A site built mostly from β-strands poses a mixed chemical problem: a binder must cover exposed aliphatic and aromatic side chains while accommodating the backbone groups and charges among them. The site considered here belongs to a PqqD family protein from Emticicia, and the binder is a nanobody.

The target sequence is: MYAINENRILLTELGDEGILFDLQTNDYVSLNETLFKIMKGIEQGNNIDAIIEQLCNEFQVSEADCRADVNLALTELEAKTYIVKCVS

The starting nanobody is: QVQLVESGGGSVQAGGSLRLSCAASGYTSGIIVVAWFRQAPGKGDERVAVILIPDGKTNYADSVKGRFTISQDNAKNTVYLQMNSLKPEDTALYYCASIDRDSDSGEFQNWGQGTQVTVSS

Predicted structure:
């Protein structure tokens, strides 16, 4: 279970994509549609399996490929401290 | 290109209020982030407030939280900083900056010249 690190970033929607403002670096980062949907799902409190299911249906990709991509994205986002693990 | 012009600075007694304006002109439809920074003598720059234009989300430095409010008026292409309960420590040059949509660097590209705020005890 993950949550947005509200001490590190502000997340907002821009069309079908999103932007992230990094409160430490004073830089913005564009999020492509896939990455934005992952982060929005986390912000809404969805578990990772629910996010993967939504993405697989929306983009018509296999569950295995989608899961691999989502797990890689989560690893990178956590390494940047944009998301944090939490206990449900 | 975008030009930013600040106004509303001046001298005020501690406890007083001022409202700063950051008026944008030029290609303003691309502005996505606006922030207020301040530079006090002998100190580095501090971001005191930021607003994300698409949905109005804001964040404040701990030093001003609860006293300053950033807001936007999209019809006027203007961002405001309402400063209440001012303290001598708020004395600084205040300036706004913006980030344009689709910026390659993600850094603030447009900077105003600033407006001086002086708070006397």
């Amino acid at each position: 279970m993950y949550a947005i690190n509200e001490n590190r970033i502000l997340l907002t929607e821009l069309g079908d994509e999103g932007i992230l403002f990094d409160l430490q670096t004073n830089d913005y980062v564009s999020l492509n549609e896939t990455l934005f949907k992952i982060m929005k799902g986390i912000e809404q409190g969805n578990n990772i399996d629910a996010i993967i299911e939504q993405l697989c249906n929306e983009f018509q990709v296999s569950e295995a490929d989608c899961r691999a991509d989502v797990n890689l994205a989560l690893t990178e986002l956590e390494a940047k401290t944009y998301i944090v693990k939490c206990v449900s | 290109q975008v030009q930013l012009v600040e106004s509303g600075g001046g001298s005020v007694q501690a406890g007083g209020s001022l409202r700063l304006s950051c008026a944008a002109s030029g290609y303003t439809s691309g502005i996505i982030v606006v922030a207020w920074f301040r530079q006090a003598p002998g100190k580095g720059d501090e971001r005191v407030a930021v607003i994300l234009i698409p949905d109005g989300k804001t964040n404040y430095a701990d030093s001003v939280k609860g006293r300053f409010t950033i807001s936007q008026d999209n019809a006027k292409n203007t961002v405001y900083l309402q400063m209440n309960s001012l303290k001598p420590e708020d004395t600084a040059l205040y300036y706004c900056a913006s980030i344009d949509r689709d910026s390659d660097s993600g850094e603030f590209q447009n900077w105003g010249q600033g407006t001086q705020v002086t708070v006397s005890s």

All structures and binding effects are computed, and none is measured. Numbering is sequential along each chain and follows no antibody scheme. Each mutant is made from, and compared with, the template, meaning the best design so far. Residues belong to the nanobody unless assigned to the target.

Asp102Phe replaces a CDR3 residue that only grazes target Tyr28. Checked in silico, it looks like a wash. The phenyl ring is as marginal to that tyrosine as the carboxylate was, so it probably buries little new surface.

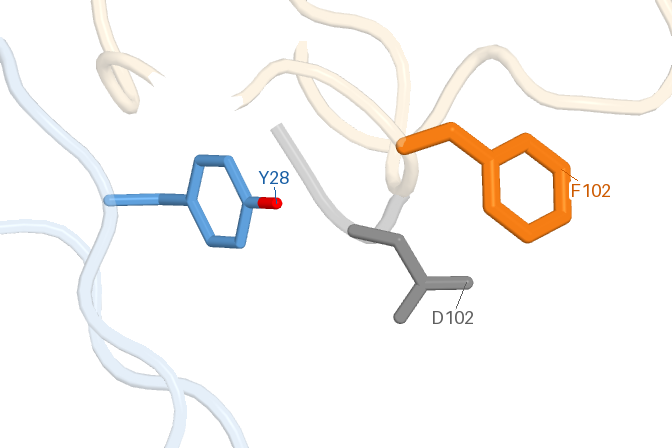
Asp102Phe beside target Tyr28, with the old side chain gray, the new one orange and the target blue. Throughout, dashed lines are the polar contacts of just the one model drawn; a bond that most other predictions lack is treated as absent in the text.

Leu52Phe and Ile99Ala are made together. Leu52, in CDR2, rests on target Leu10, Thr12 and Phe21, and Ile99, in CDR3, on target Phe21 and Tyr28. The prediction marks the mutant as affinity-lowering. Phe52 keeps the same partners, but Ala99 no longer reaches target Phe21. Pro54 and Phe108 also lose packing, although Ser103 gains a hydrogen bond to target Tyr28. A gap at 99 or crowding at 52 could be responsible.

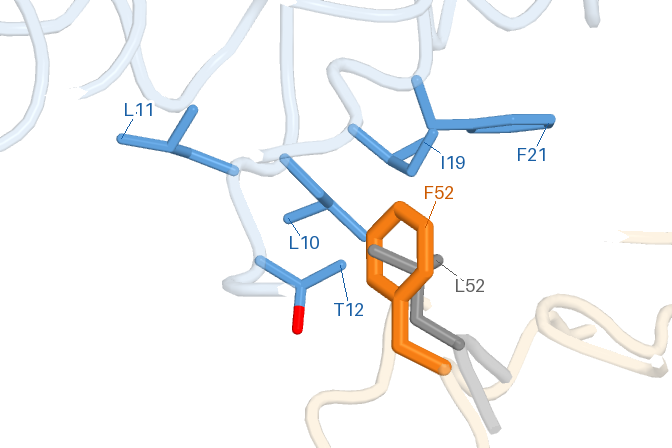
Leu52Phe with target Leu10, Leu11, Thr12, Ile19 and Phe21.

Gly106Ala adds a methyl group where the CDR3 backbone hydrogen-bonds to the backbone of target Tyr28. My reading of the model is that there is probably no real difference. The bond persists and alanine lies against target Asp27 and Tyr28, apparently too small an addition to matter.

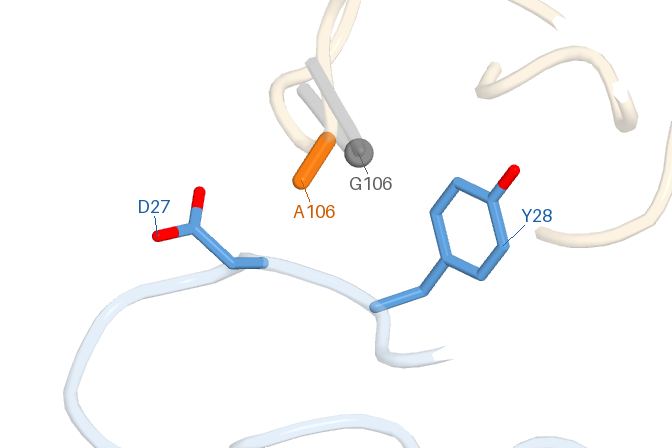
Gly106Ala with target Asp27 and Tyr28.

Asn59Phe alters a CDR2 residue lying against target Leu10 and Leu23. Predicted affinity goes down. Phenylalanine meets the same leucines, so the contacts leave the loss unexplained, but hydrophobic neighbours evidently do not guarantee that a ring will suit.

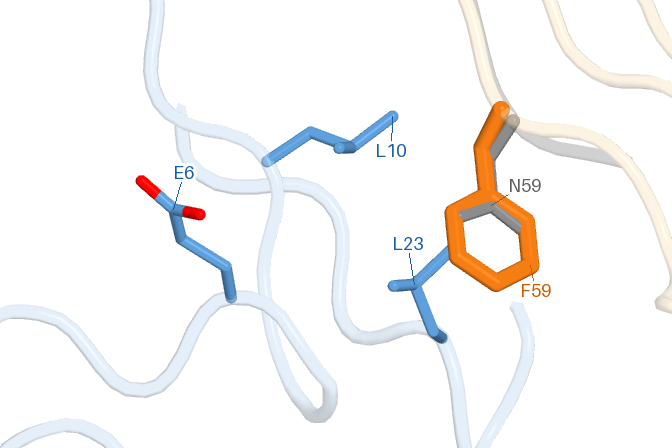
Asn59Phe with target Glu6, Leu10 and Leu23.

Arg101Gly and Phe108Trp both fall in CDR3, where Arg101 leans on target Leu14 and Phe108 on target Phe21 and Asn26. In silico, the pair looks like a downgrade. Glycine gives up the leucine, while tryptophan keeps the old ring's partners. Ile32, Val50 and Lys57 lose packing, and Asp55 gains a hydrogen bond to the backbone of target Glu13. This suggests a shifted fit, which either mutation might cause.

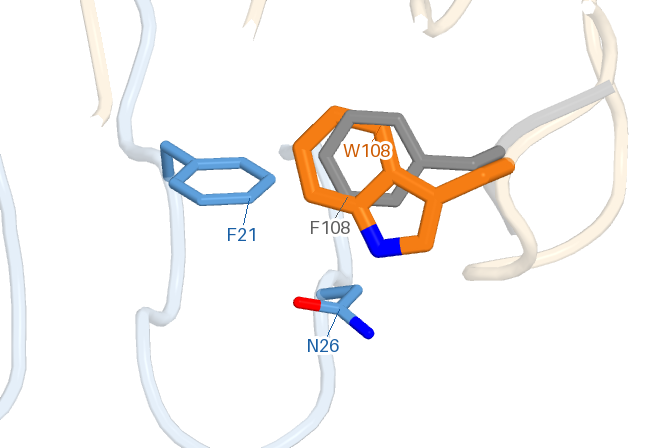
Phe108Trp with target Phe21 and Asn26, the old binder superimposed on the new pose.

Lys57Phe is combined with Gly106Ile. Lys57, in CDR2, touches target Leu11, hydrogen-bonds to its backbone and forms a salt bridge with target Glu43; Gly106 bonds to the backbone of target Tyr28. The mutant is classed computationally as strongly affinity-lowering. It cannot be placed reliably on the target, so its contacts are unknown. Phenylalanine cannot reproduce the polar chemistry of lysine, but the bulk of Ile106 may also contribute.

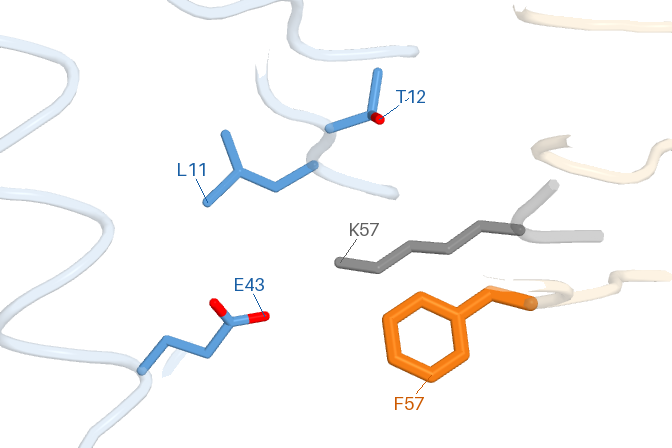
Lys57Phe with target Leu11, Thr12 and Glu43.

Asp102Glu lengthens the acidic side chain at the fringe of target Tyr28. I read the prediction as probably no real change in affinity. Glutamate keeps the charge, and its extra reach finds no new partner.

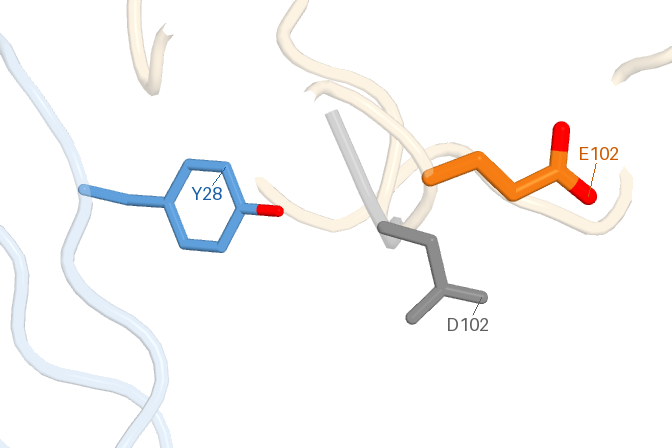
Asp102Glu with target Tyr28.

Asp102Met exchanges the same aspartate, with its glancing approach to target Tyr28, for a flexible neutral residue. Computed affinity stays flat. Methionine also only skims the tyrosine. Since aromatic, acidic and thioether replacements fare alike, this side chain probably faces mostly solvent.

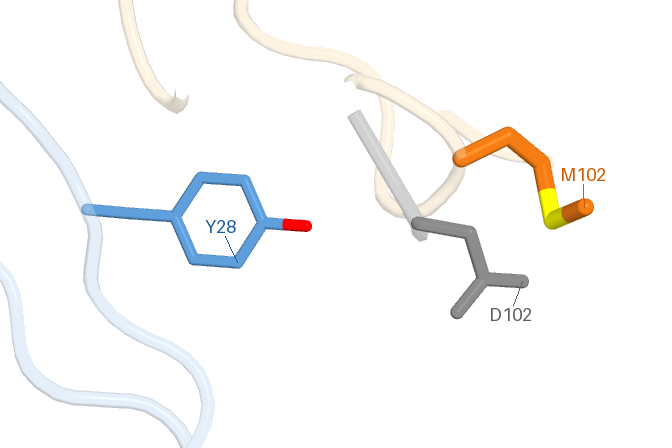
Asp102Met with target Tyr28.

Thr58Val swaps a hydroxyl for a methyl at a CDR2 position that scarcely reaches target Leu10. The computational check shows neither upgrade nor downgrade. Valine remains just as peripheral, which likely explains the indifference.

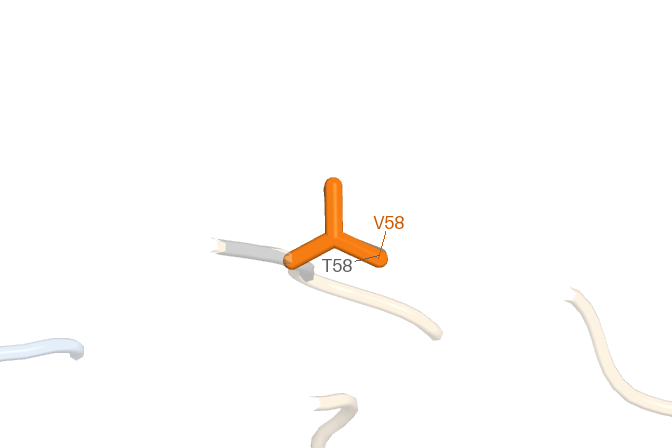
Thr58Val, with no target residue near enough to be drawn.

Asp100Leu removes a charge from a CDR3 residue that brushes target Tyr28. The model labels it affinity-preserving. Leucine engages the target no further, and new packing between Ile99 and target Asp27 brings no evident benefit. The starting design remains the template.

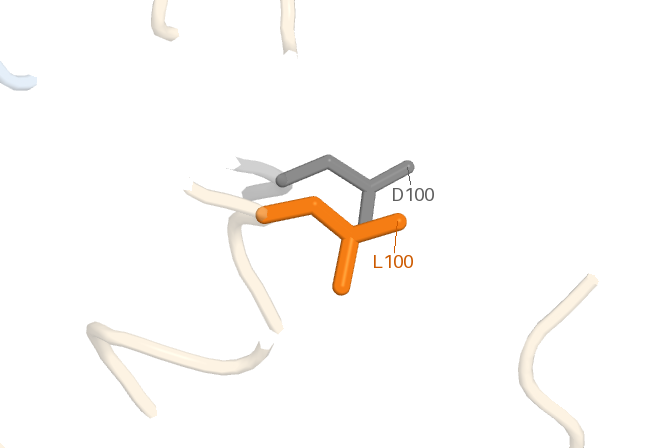
Asp100Leu, with no target residue within drawing distance.

Leu52Ile and Gly106Thr introduce β-branched residues, the former where leucine covers target Leu10, Thr12 and Phe21, the latter where glycine bonds to the backbone of target Tyr28. My reading of the calculation is a probable gain in affinity, and this mutant becomes the template. Ile52 retains the leucine's partners, while Thr106 keeps the backbone bond and adds packing against the tyrosine. Pro54 now reaches target Leu14, though Ile32 leaves target Tyr28. A closer fit in either loop is plausible, and neither mutation can be credited alone.

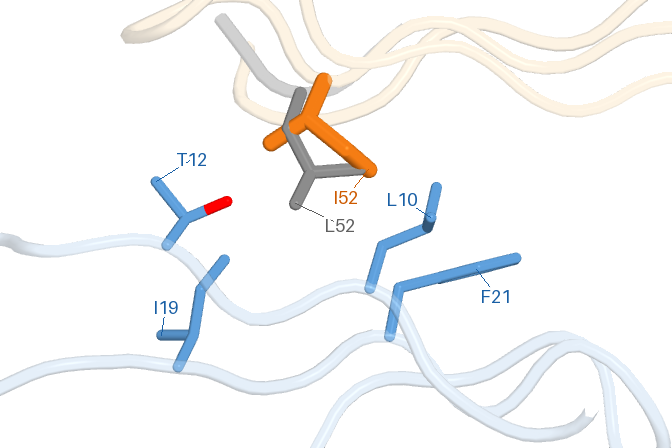
Leu52Ile with target Leu10, Thr12, Ile19 and Phe21.

Ile99Pro changes the residue spanning target Phe21 and Tyr28. The prediction flags a drop in affinity. Proline holds only the tyrosine, against which Ile32 and Val33 now pack while Thr106 ceases to. As with Ala99, contact with target Phe21 is lost, suggesting that the reach of isoleucine matters, although proline may also distort the loop.

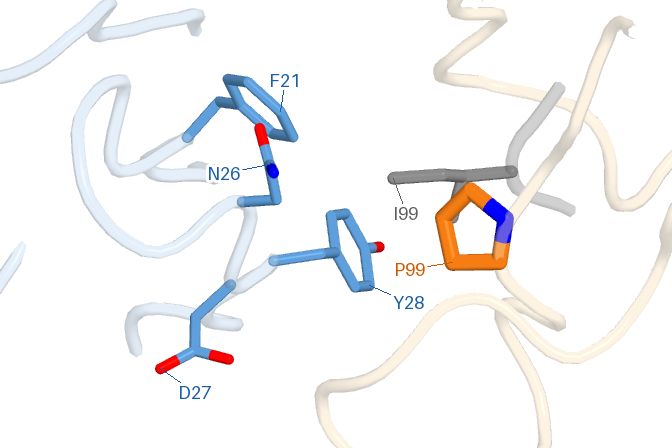
Ile99Pro with target Phe21, Asn26, Asp27 and Tyr28.

Asn59Leu and Arg101Ile put aliphatic side chains at positions that, in this template, touch target Leu23 and Leu14 respectively. Checked in silico, the mutant looks like a severe downgrade. No dependable binding geometry emerges. The result echoes Asn59Phe, but branching at 101 cannot be excluded as a cause.

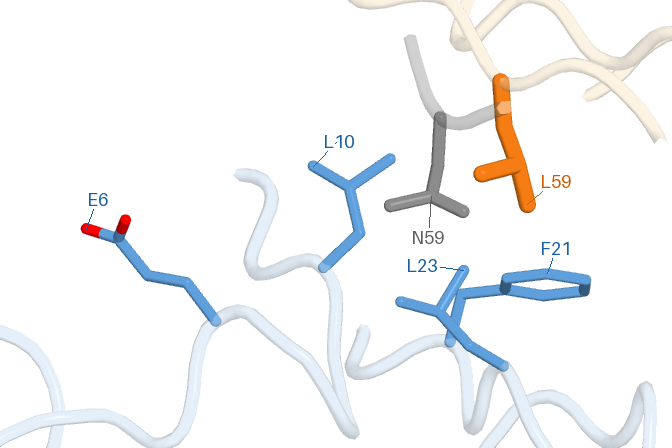
Asn59Leu with target Glu6, Leu10, Phe21 and Leu23.

Asp104Gly, Ser105Thr and Glu107Ser remodel a stretch of CDR3. Asp104 has no lasting contact, Ser105 grazes target Tyr28, and Glu107 lies against target Asp27, which is also negative. The mutant is predicted to be affinity-enhancing, and all three mutations enter the template. Gly104 and Thr105 are as detached as their predecessors, Ser107 only skirts target Asn26 and Asp27, and Ile32 regains target Tyr28. Relief of charge repulsion is the simplest inference, though altered loop flexibility could share in the effect.

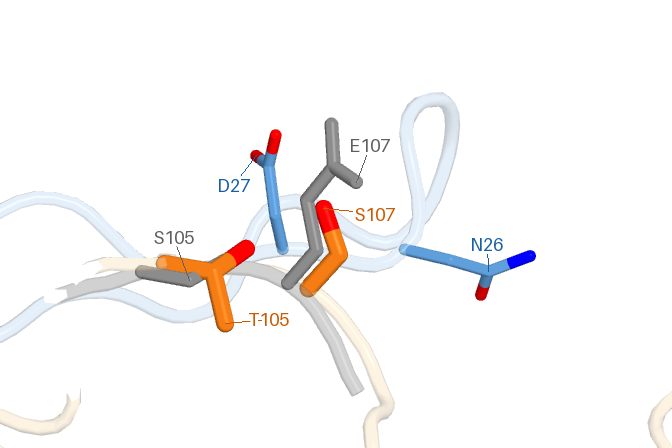
Glu107Ser and Ser105Thr with target Asn26 and Asp27.

Ile32Ser, Asn59Phe and Phe108Lys involve all three loops. Ile32, in CDR1, contacts target Ile19 and Tyr28; Asn59, target Leu10 and Leu23; and Phe108, target Phe21 and Asn26. I take the prediction to mean a probable large loss of affinity. The model settles on no trustworthy arrangement of the complex. Making hydrophobic contacts polar plausibly compounds a mutation already unfavorable by itself.

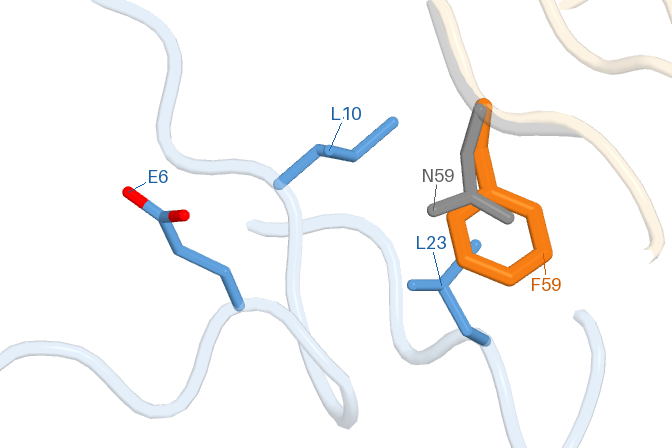
Asn59Phe with target Glu6, Leu10 and Leu23, the mutant superimposed on the earlier design's pose.

Arg101Met replaces the arginine resting on target Leu14. Computed affinity goes up, and the mutation is carried into the template. Methionine rests on the same leucine. It probably offers the unbranched nonpolar reach of arginine without holding a charge beside a hydrophobic surface. Glycine lacks that reach and isoleucine differs in shape, although each was tried only alongside another mutation.

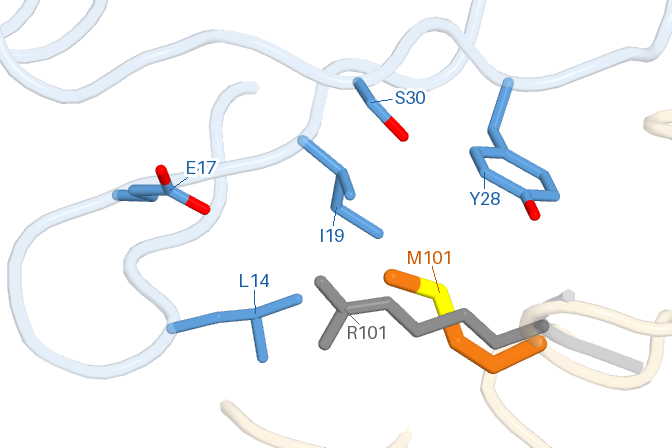
Arg101Met with target Leu14, Glu17, Ile19, Tyr28 and Ser30.

Asn59Ser shortens the residue touching target Leu10 and Leu23, while Thr106Glu places an acid where threonine packs against and bonds to target Tyr28. In silico, this looks like a step down. Ser59 loses target Leu10, Glu106 keeps the threonine's interactions, and Ser107 gains a hydrogen bond to target Asp27. The cost may lie in the lost packing or in returning negative charge near that aspartate.

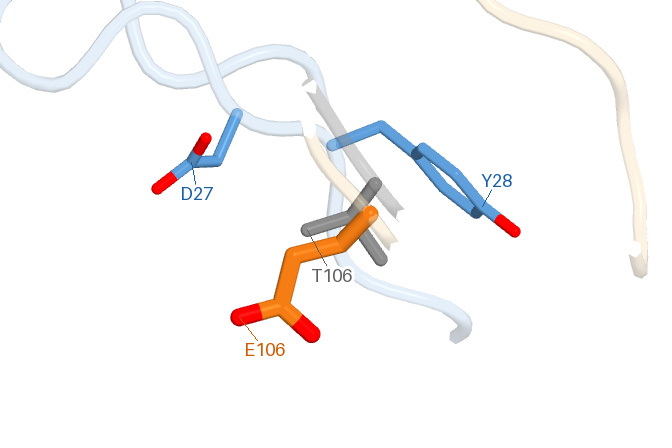
Thr106Glu with target Asp27 and Tyr28.

Asp55Asn is paired with Phe108Tyr. Asp55, in CDR2, touches and hydrogen-bonds to target Thr12, and Phe108 sits on target Phe21 and Asn26. The calculation marks the mutant as sharply affinity-lowering. Asn55 keeps the bond, loses the packing and adds a bond to the backbone of target Glu13. Tyr108 leaves target Phe21 and hardly meets target Asn26, and these also lose Val50 and framework Arg47, respectively. Ile32 parts from target Tyr28, and new contacts from Ile31 and Asn59 do not compensate. The added hydroxyl may fit poorly, but its effect is not isolated.

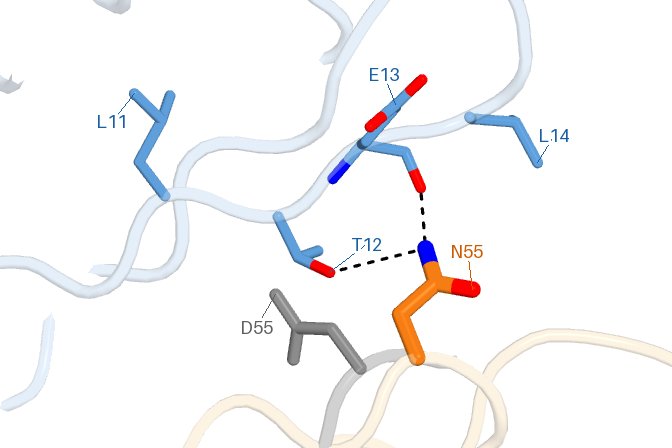
Asp55Asn with target Leu11, Thr12, Glu13 and Leu14.

Ile32Val and Thr106Val alter residues that both lie against target Tyr28, the latter also bonding to its backbone. My reading of the model is a probable steep fall in affinity. Both valines preserve these interactions, and Ser107 gains a hydrogen bond to target Asp27, so the contacts do not account for the result.

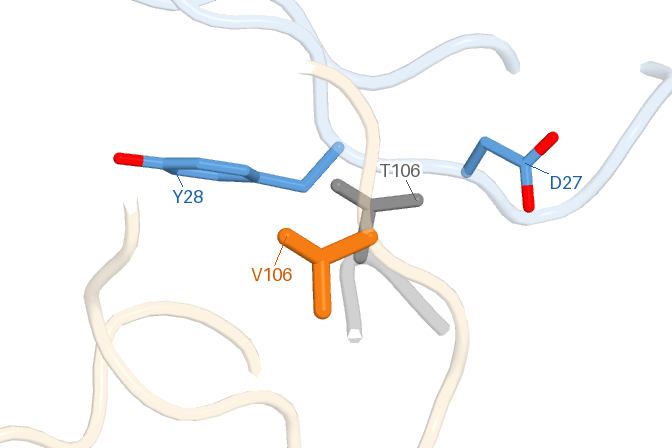
Thr106Val with target Asp27 and Tyr28.

The best design overall carries Leu52Ile, Arg101Met, Asp104Gly, Ser105Thr, Gly106Thr and Glu107Ser. Its interface is modelled with confidence, and it is predicted to bind far better than the starting nanobody.

Its sequence is: QVQLVESGGGSVQAGGSLRLSCAASGYTSGIIVVAWFRQAPGKGDERVAVIIIPDGKTNYADSVKGRFTISQDNAKNTVYLQMNSLKPEDTALYYCASIDMDSGTTSFQNWGQGTQVTVSS

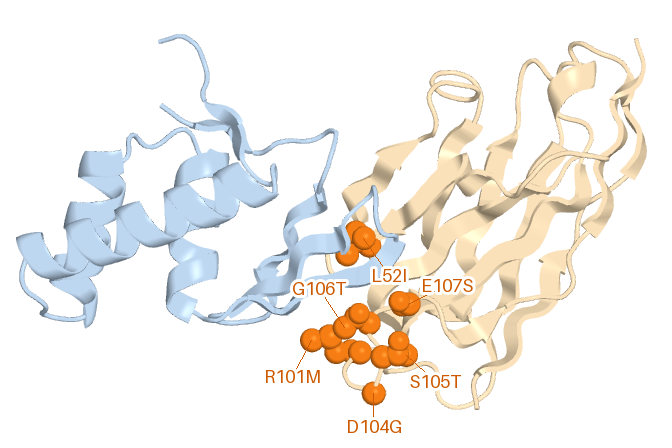
The whole final complex, with the target pale blue, the binder pale orange and side chains that differ from the start as orange spheres.

The predictions favor a binder that surrounds target Phe21 with closely fitted nonpolar side chains, here Val33, Val50, Ile52, Ile99 and Phe108. Ile32, Ile99 and Thr106 cover target Tyr28, while Pro54 and Met101 cover target Leu14, with methionine at 101 the only predicted gain traced to a single mutation. Polar interactions border this core: Arg47 bonds to target Asn26 and the backbone of target Leu23, Asp55 to target Thr12, Lys57 to target Glu43 and the backbone of target Leu11, and the backbones of Asp102 and Thr106 to target Tyr28. Asparagine is preferred at 59, and a small neutral residue appears to suit 107, whereas the side chains tried at 58, 100 and 102 make little difference.

The predictions argue against proline at 99 and phenylalanine at 59. Less directly, because the evidence comes from combined mutations, they discourage truncating 99 or 101, replacing Ile32, Lys57 or Phe108, and placing acids near target Asp27. Even conservative exchanges around target Phe21 and Tyr28 call for caution, since they appear in mutants with large predicted losses.